Changes to a minibinder against Metallosphaera methyltransferase type 11

The target was methyltransferase type 11 from Metallosphaera: MVQDRKIPPFILDNPVRRAFSPPTRILDRFRDSIIPGMTVLDVGSGPGFFIPLLSRLVGEKGKVWAVDPDPRAIDRIKRKGLSNVEARVGSASSLSFLGDESVDFVFSNLVLCCLVDHKGAVDEMRRVMRRSARAYVSSRKGRGKDPRSVKEEEWKELLSKFKVIRSGSSFMEWWALVEK

The starting binder was: MLEEYKKVGDLQIILFKLNGKRRFVIIDRKNKKVYLTNEKGKVEIYKLPDDVDYEYIADYFVDIIMDYPERQ

Folding the sequences together gives this model.
Amino acid sequence: MVQDRKIPPFILDNPVRRAFSPPTRILDRFRDSIIPGMTVLDVGSGPGFFIPLLSRLVGEKGKVWAVDPDPRAIDRIKRKGLSNVEARVGSASSLSFLGDESVDFVFSNLVLCCLVDHKGAVDEMRRVMRRSARAYVSSRKGRGKDPRSVKEEEWKELLSKFKVIRSGSSFMEWWALVEK
Amino acid sequence: MLEEYKKVGDLQIILFKLNGKRRFVIIDRKNKKVYLTNEKGKVEIYKLPDDVDYEYIADYFVDIIMDYPERQ
Repeated sequence: MVQDRKIPPFILDNPVRRAFSPPTRILDRFRDSIIPGMTVLDVGSGPGFFIPLLSRLVGEKGKVWAVDPDPRAIDRIKRKGLSNVEARVGSASSLSFLGDESVDFVFSNLVLCCLVDHKGAVDEMRRVMRRSARAYVSSRKGRGKDPRSVKEEEWKELLSKFKVIRSGSSFMEWWALVEK
Repeated sequence: MLEEYKKVGDLQIILFKLNGKRRFVIIDRKNKKVYLTNEKGKVEIYKLPDDVDYEYIADYFVDIIMDYPERQ
């Protein structure tokens, strides 16, 4: 039985990643869609590589939800001590602790490529997003026969559930800023 | 910049340059460890759990290094 990919937290936040791909590297892809006071969801947050940045963008009157299936990753987020951050152990495809249309922005960086259920994750993102809310979504480019991989055809199909504001690709990933 | 990725026995060795200085990531499957150089050039050592996908971890480090835009 194929399961969602589990990655040790230190793989997701280490000096090599911070040197080559700091959180600010992708900031211009989505920052114009986050303003102070918003409620933002980081789906598949890992140990919180982006959480300090998102927390700063929404400001002290805003809120960041962080969700990850690894309780060790959630513990690392809680230890950051950020007053506007709530961290929960949970699945990207089942965000039952959040109501319909309850978040202003969804951040989902390199998450789909770890999941067995891509459509379920996208459906949950859309469900929790307010009308006309935006999301930043990215996935590693799929290769081989791994059932969690996202290949270009599926990437386009998943994006078709949204209005694409802007998008791009790099050596390792496809990304998009989308609107519900 | 990635300079070399090779497998030697139980080691997956990733050699690269960052700001003109040589750095590495070494994944040791036998001892379940990752050795990497931090921004100060010091070696950090991380213990891997028993259920890790070593190929995925190696590919992840290679991908983030290769995805880095070089100066133009």

None of these binders was made or assayed; all structures and binding effects are predictions.

The binder bearing F16V/V25E/Y46V was predicted to engage the target far less tightly than the starting design. Binder Phe16 had covered target Val16 and Phe20, whereas valine reached only Phe20. Position 46 left target Phe10 for Pro8, and binder Glu25 lay against target Val16. Losing aromatic surface while setting a charge beside a nonpolar side chain probably suited this patch poorly.

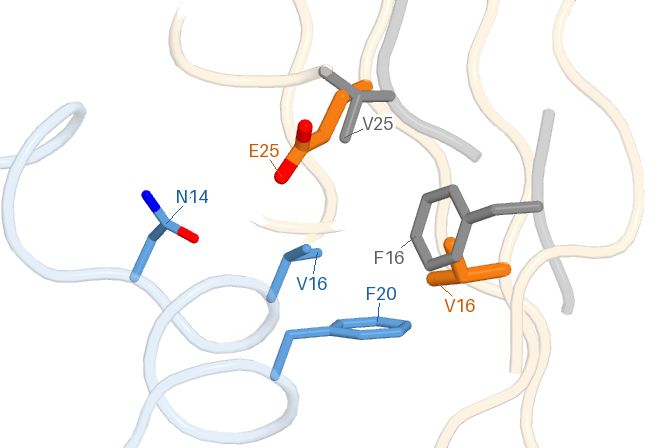
F16V and V25E, with old side chains gray, new ones orange, and target Asn14, Val16 and Phe20 blue. The close-ups each come from a single predicted structure, whose polar contacts are dashed; only those that persist from model to model count as bonds in the text.

For K47T/D51G/Y60F, the prediction was better binding, and these changes were carried forward. In the binder's helix, Tyr60 had touched target Ile11 and hydrogen-bonded to Arg17. Phe60 rested against both, suggesting that the hydroxyl was dispensable. Position 47 still only grazed target Phe10, and loop position 51 made no lasting contact, but no change was tested alone.

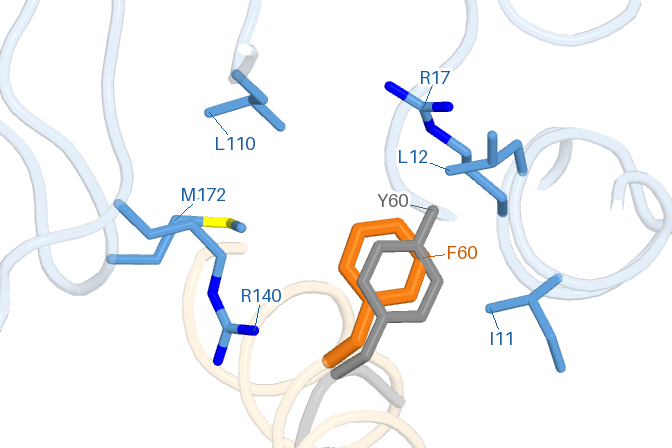
Y60F beside target Ile11, Arg17, Arg140 and Met172.

The F60V/I65V/D67E mutant was expected to bind less avidly than the best design so far. Binder Val60 lost target Arg17 and scarcely reached Ile11, while Val65 kept target Phe20 but lost Val16. Binder Glu67 preserved the aspartate's hydrogen bonds but not its salt bridge to target Arg25, so length seemed to matter there as well as charge.

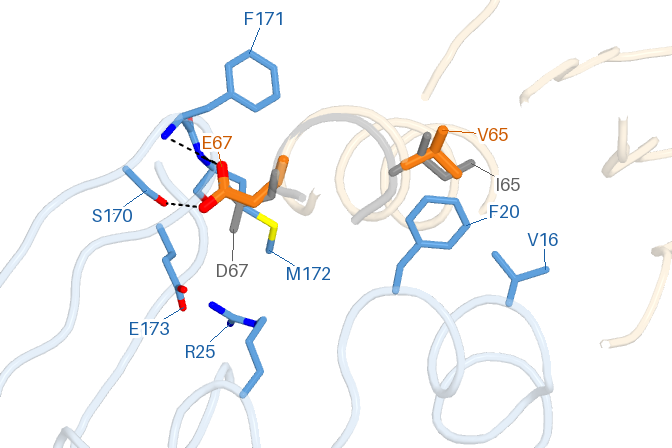
D67E and I65V with target Val16, Phe20, Arg25 and Ser170.

The binder bearing K17E/I65G/Y68I was predicted to hold the target less tightly than the best design so far. Helix residues Ile65 and Tyr68 had both met target Phe20, and Ile65 also met Val16. Neither replacement made steady contact, and position 17 stayed marginal. Reduced nonpolar coverage was a likely cause, and glycine may also have loosened the helix.

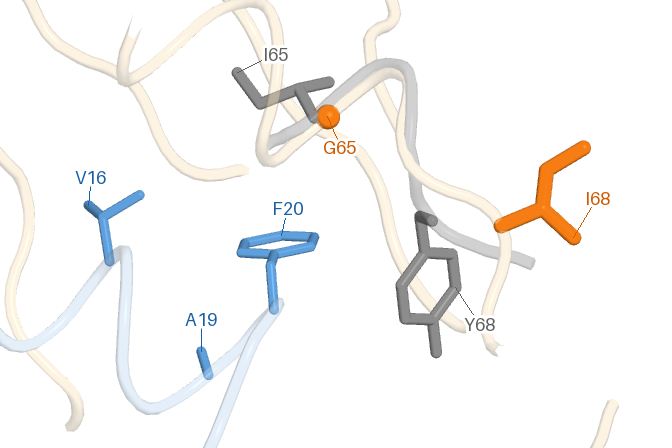
I65G and Y68I near target Val16, Ala19 and Phe20.

For N19D/D59E/I64L, the prediction was about the same binding, and the mutant was not kept. Binder Glu59 formed a salt bridge with target Arg143 that the shorter aspartate had not made. Binder Leu64 retained target Arg17 and Met172 but lost Val16, and loop position 19 stayed off the interface. Gains and losses may have cancelled.

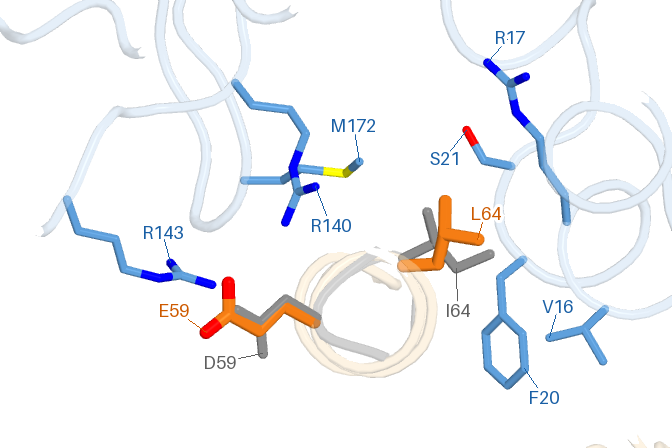
I64L and D59E with target Val16, Arg17, Arg143 and Met172.

The F60A/M66L/D67W mutant was expected to bind far less avidly than the best design so far. Binder Ala60 lost target Ile11 and Arg17, and Leu66 lost target Phe171. Binder Asp67 had paired with target Arg25 and hydrogen-bonded to Ser170 and the backbone of Phe171 and Met172. Tryptophan lay against that region without those bonds, and its bulk was probably a poor substitute.

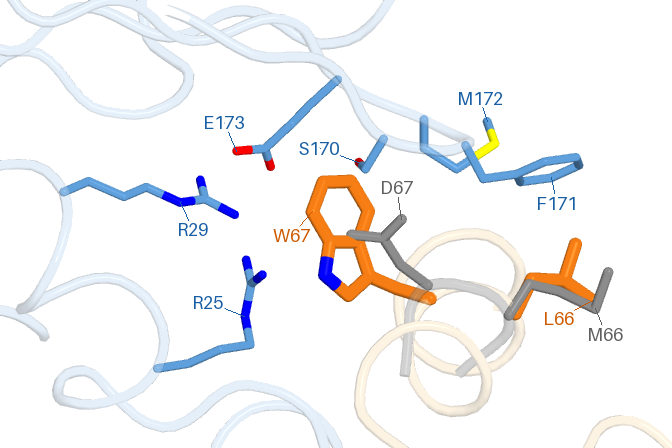
D67W and M66L beside target Arg25, Ser170, Phe171 and Met172.

The binder bearing V43I/T47K/F60K was predicted to engage far less tightly than the best design so far. Binder Lys60 still touched target Ile11, but gave up Arg17 and brought a positive charge near Arg140. Strand positions 43 and 47 had little or no contact either way, making repulsion and the missing ring the likeliest explanation.

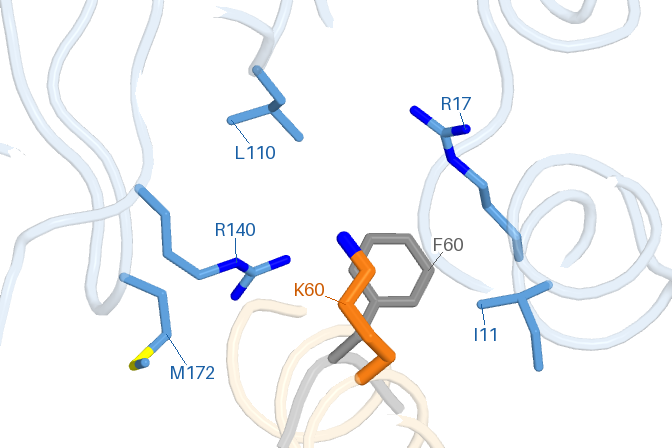
F60K among target Ile11, Arg17 and Arg140.

For E44G/Y46H/D67K, the prediction was worse binding than the best design so far. Binder Lys67 found a salt bridge with target Glu173 but surrendered all of the aspartate's bonds. Binder Gly44 lost target Pro15, while His46 stayed on target Phe10. The salt bridge from binder Asp63 to target Arg140 also disappeared. The new ion pair apparently could not repay these losses.

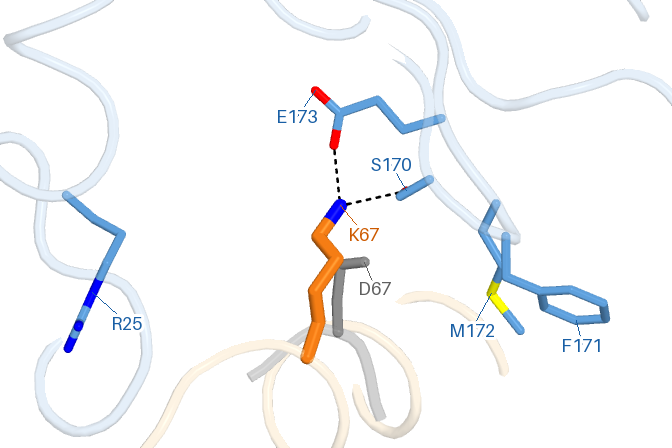
D67K with target Arg25, Ser170 and Glu173.

The F16Y/L18I/F60K mutant was expected to bind much less avidly than the best design so far. Binder Tyr16 and Ile18 together preserved the contacts with target Val16, Ala19 and Phe20. Binder Lys60 again lost target Arg17 and sat close to Arg140. Its recurrence with different companions strengthened the inference that a positive charge was unwelcome there.

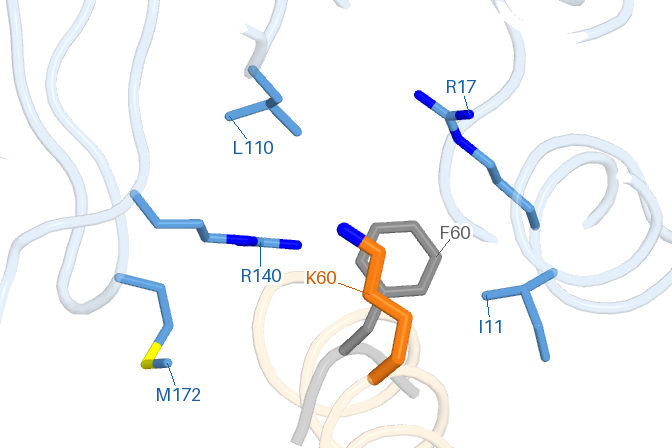
F60K with target Ile11, Arg17, Leu110, Arg140 and Met172.

The binder bearing R23G/R29E/V34F was predicted to engage more tightly, and became the best design so far. In the binder's fourth strand, Val34 had touched only target Phe10, whereas Phe34 reached Ile11 too. That broader nonpolar contact plausibly helped, although the helix lost contacts with target Ile11 and Val16. Binder positions 23 and 29 made no steady contact, but removing their arginines might have eased the approach to an arginine-rich surface.

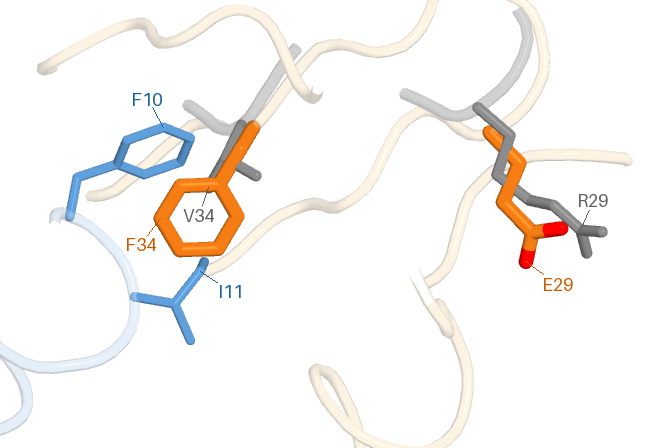
V34F and R29E, with target Phe10 and Ile11 shown.

The F16L/D67F/Y68L mutant was expected to bind far less avidly than this new best design. Binder Leu16 lost target Val16, and position 68 moved from target Phe20 to Phe171. Binder Phe67 traded the aspartate's polar bonds for packing against target Arg25, Ile26 and Arg29. The whole binder shifted, suggesting that the replaced residues had helped to position it.

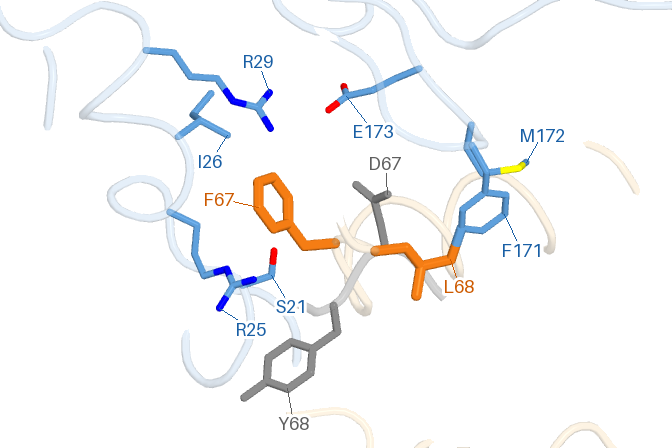
D67F and Y68L near target Arg25, Ile26, Arg29 and Phe171.

For N38V/F61E/Y68F, the prediction was far worse binding than the best design so far. Binder Phe61 had nestled against target Ile11, Asn14 and Val16, with Asn38 on target Pro15 and Tyr68 on target Phe20. The mutant could not be placed reliably, so its contacts were unknown. A carboxylate in the largely nonpolar site of Phe61 was a plausible cause.

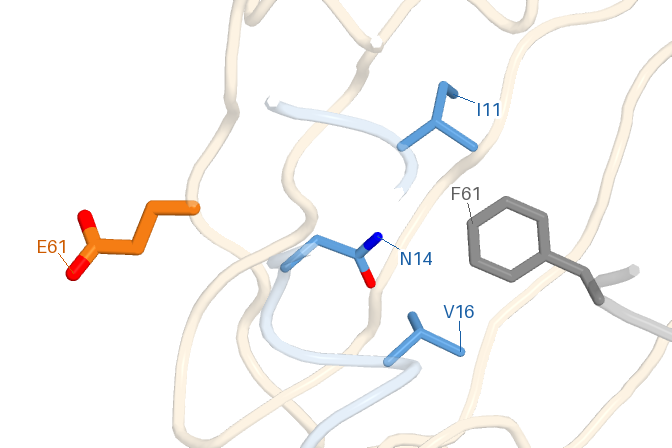
F61E laid onto the earlier design's pose, with target Ile11, Asn14 and Val16.

The binder bearing F16L/L18R/P49L was predicted to hold the target much less tightly than the best design so far. Binder Leu16 kept both target partners this time. Binder Arg18 gained a hydrogen bond to the backbone of target Phe20 but lost Ala19, and loop residue Leu49 left target Pro8. Binder Asp67 also lost its bond to the target Phe171 backbone, so the cost may have been spread across the interface.

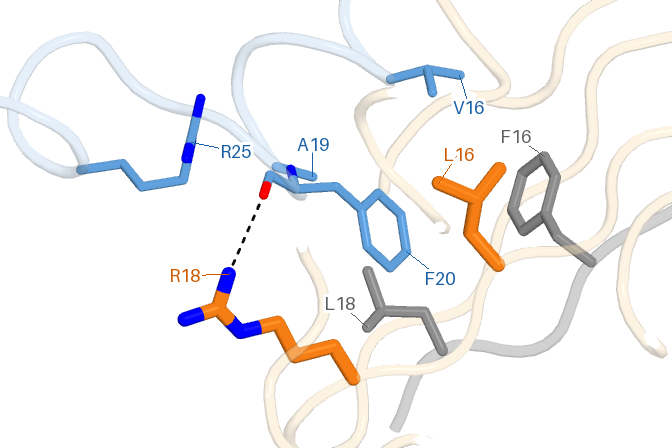
F16L and L18R beside target Val16, Ala19, Phe20 and Arg25.

For D59E/I64L/P69A, the prediction was better binding than the best design so far, and the changes were kept. Binder Glu59 retained a backbone hydrogen bond with target Arg140 and added a salt bridge to Arg143. Binder Leu64 held target Arg17 and Met172 but released Ser21. Binder Ala69 made no steady contact, yet nearby Glu70 gained packing against target Phe171, and Arg71 bonded to the target Phe20 backbone. D59E/I64L had brought no net gain earlier, so removing proline may have steadied the end of the helix, though the two backgrounds also differed elsewhere.

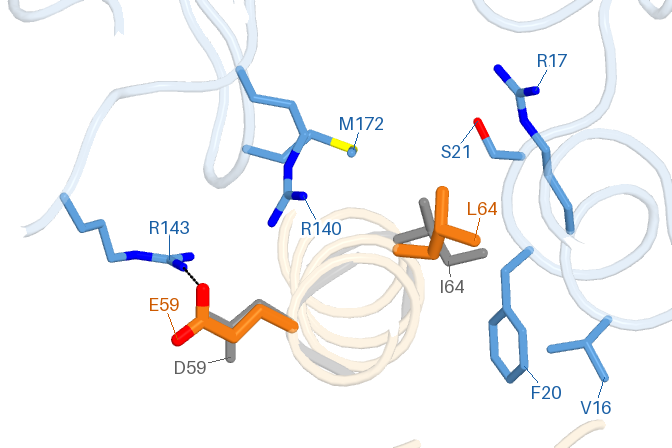
I64L and D59E with target Arg17, Ser21, Arg140, Arg143 and Met172.

The T37I/Y56Q/E70Q mutant was expected to bind far less avidly than the best design so far. Binder Tyr56 had lain against target Arg5, Ile7 and Arg140, Glu70 had engaged target Phe171, and Thr37 had only brushed target Val16. No dependable arrangement emerged for the mutant, leaving the loss of the tyrosine ring a reasonable but unconfirmed explanation.

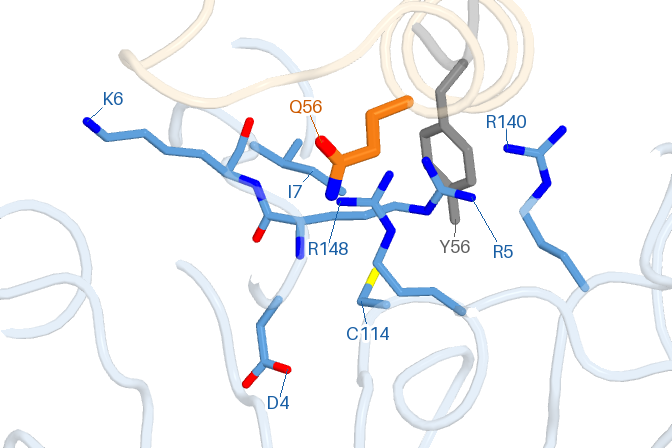
Y56Q laid onto the earlier design's pose, with target Arg5, Ile7 and Arg140.

The best design overall combined K47T/D51G/Y60F, R23G/R29E/V34F and D59E/I64L/P69A. It was predicted to bind far better than the start, with a confidently modelled interface.

Its sequence was: MLEEYKKVGDLQIILFKLNGKRGFVIIDEKNKKFYLTNEKGKVEIYTLPDGVDYEYIAEFFVDLIMDYAERQ

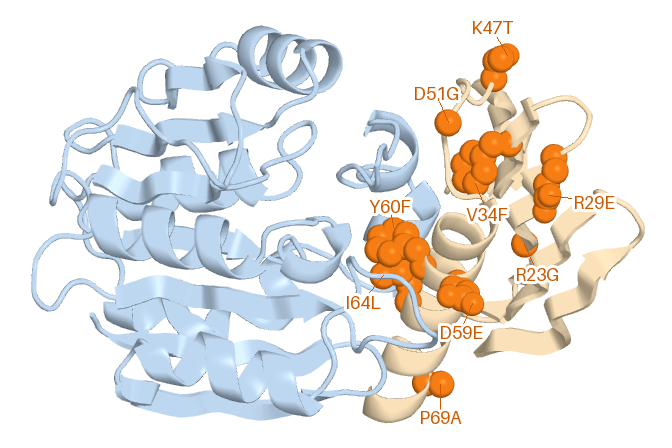
The final complex, with the target pale blue, the binder pale orange and side chains that differ from the start as orange spheres.

The predictions, all drawn from grouped changes, favored broad nonpolar coverage of the target from Pro8 to Phe20. Binder rings at 34 and 46 covered target Phe10, Phe61 spanned target Ile11 and Val16, and Phe16, Leu18, Ile65 and Tyr68 gathered around target Phe20. In the binder's helix, they favored aromatic residues at 56 and 60 against the target's arginines, leucine or isoleucine at 64, acids at 59 and 63 facing target Arg140 and Arg143, and possibly alanine over proline at 69. At 67, only aspartate combined the salt bridge to target Arg25 with hydrogen bonds along Ser170 to Met172. They disfavored designs that shrank the binder's large nonpolar side chains, put charges against the nonpolar patch, placed lysine at 60 or replaced Asp67.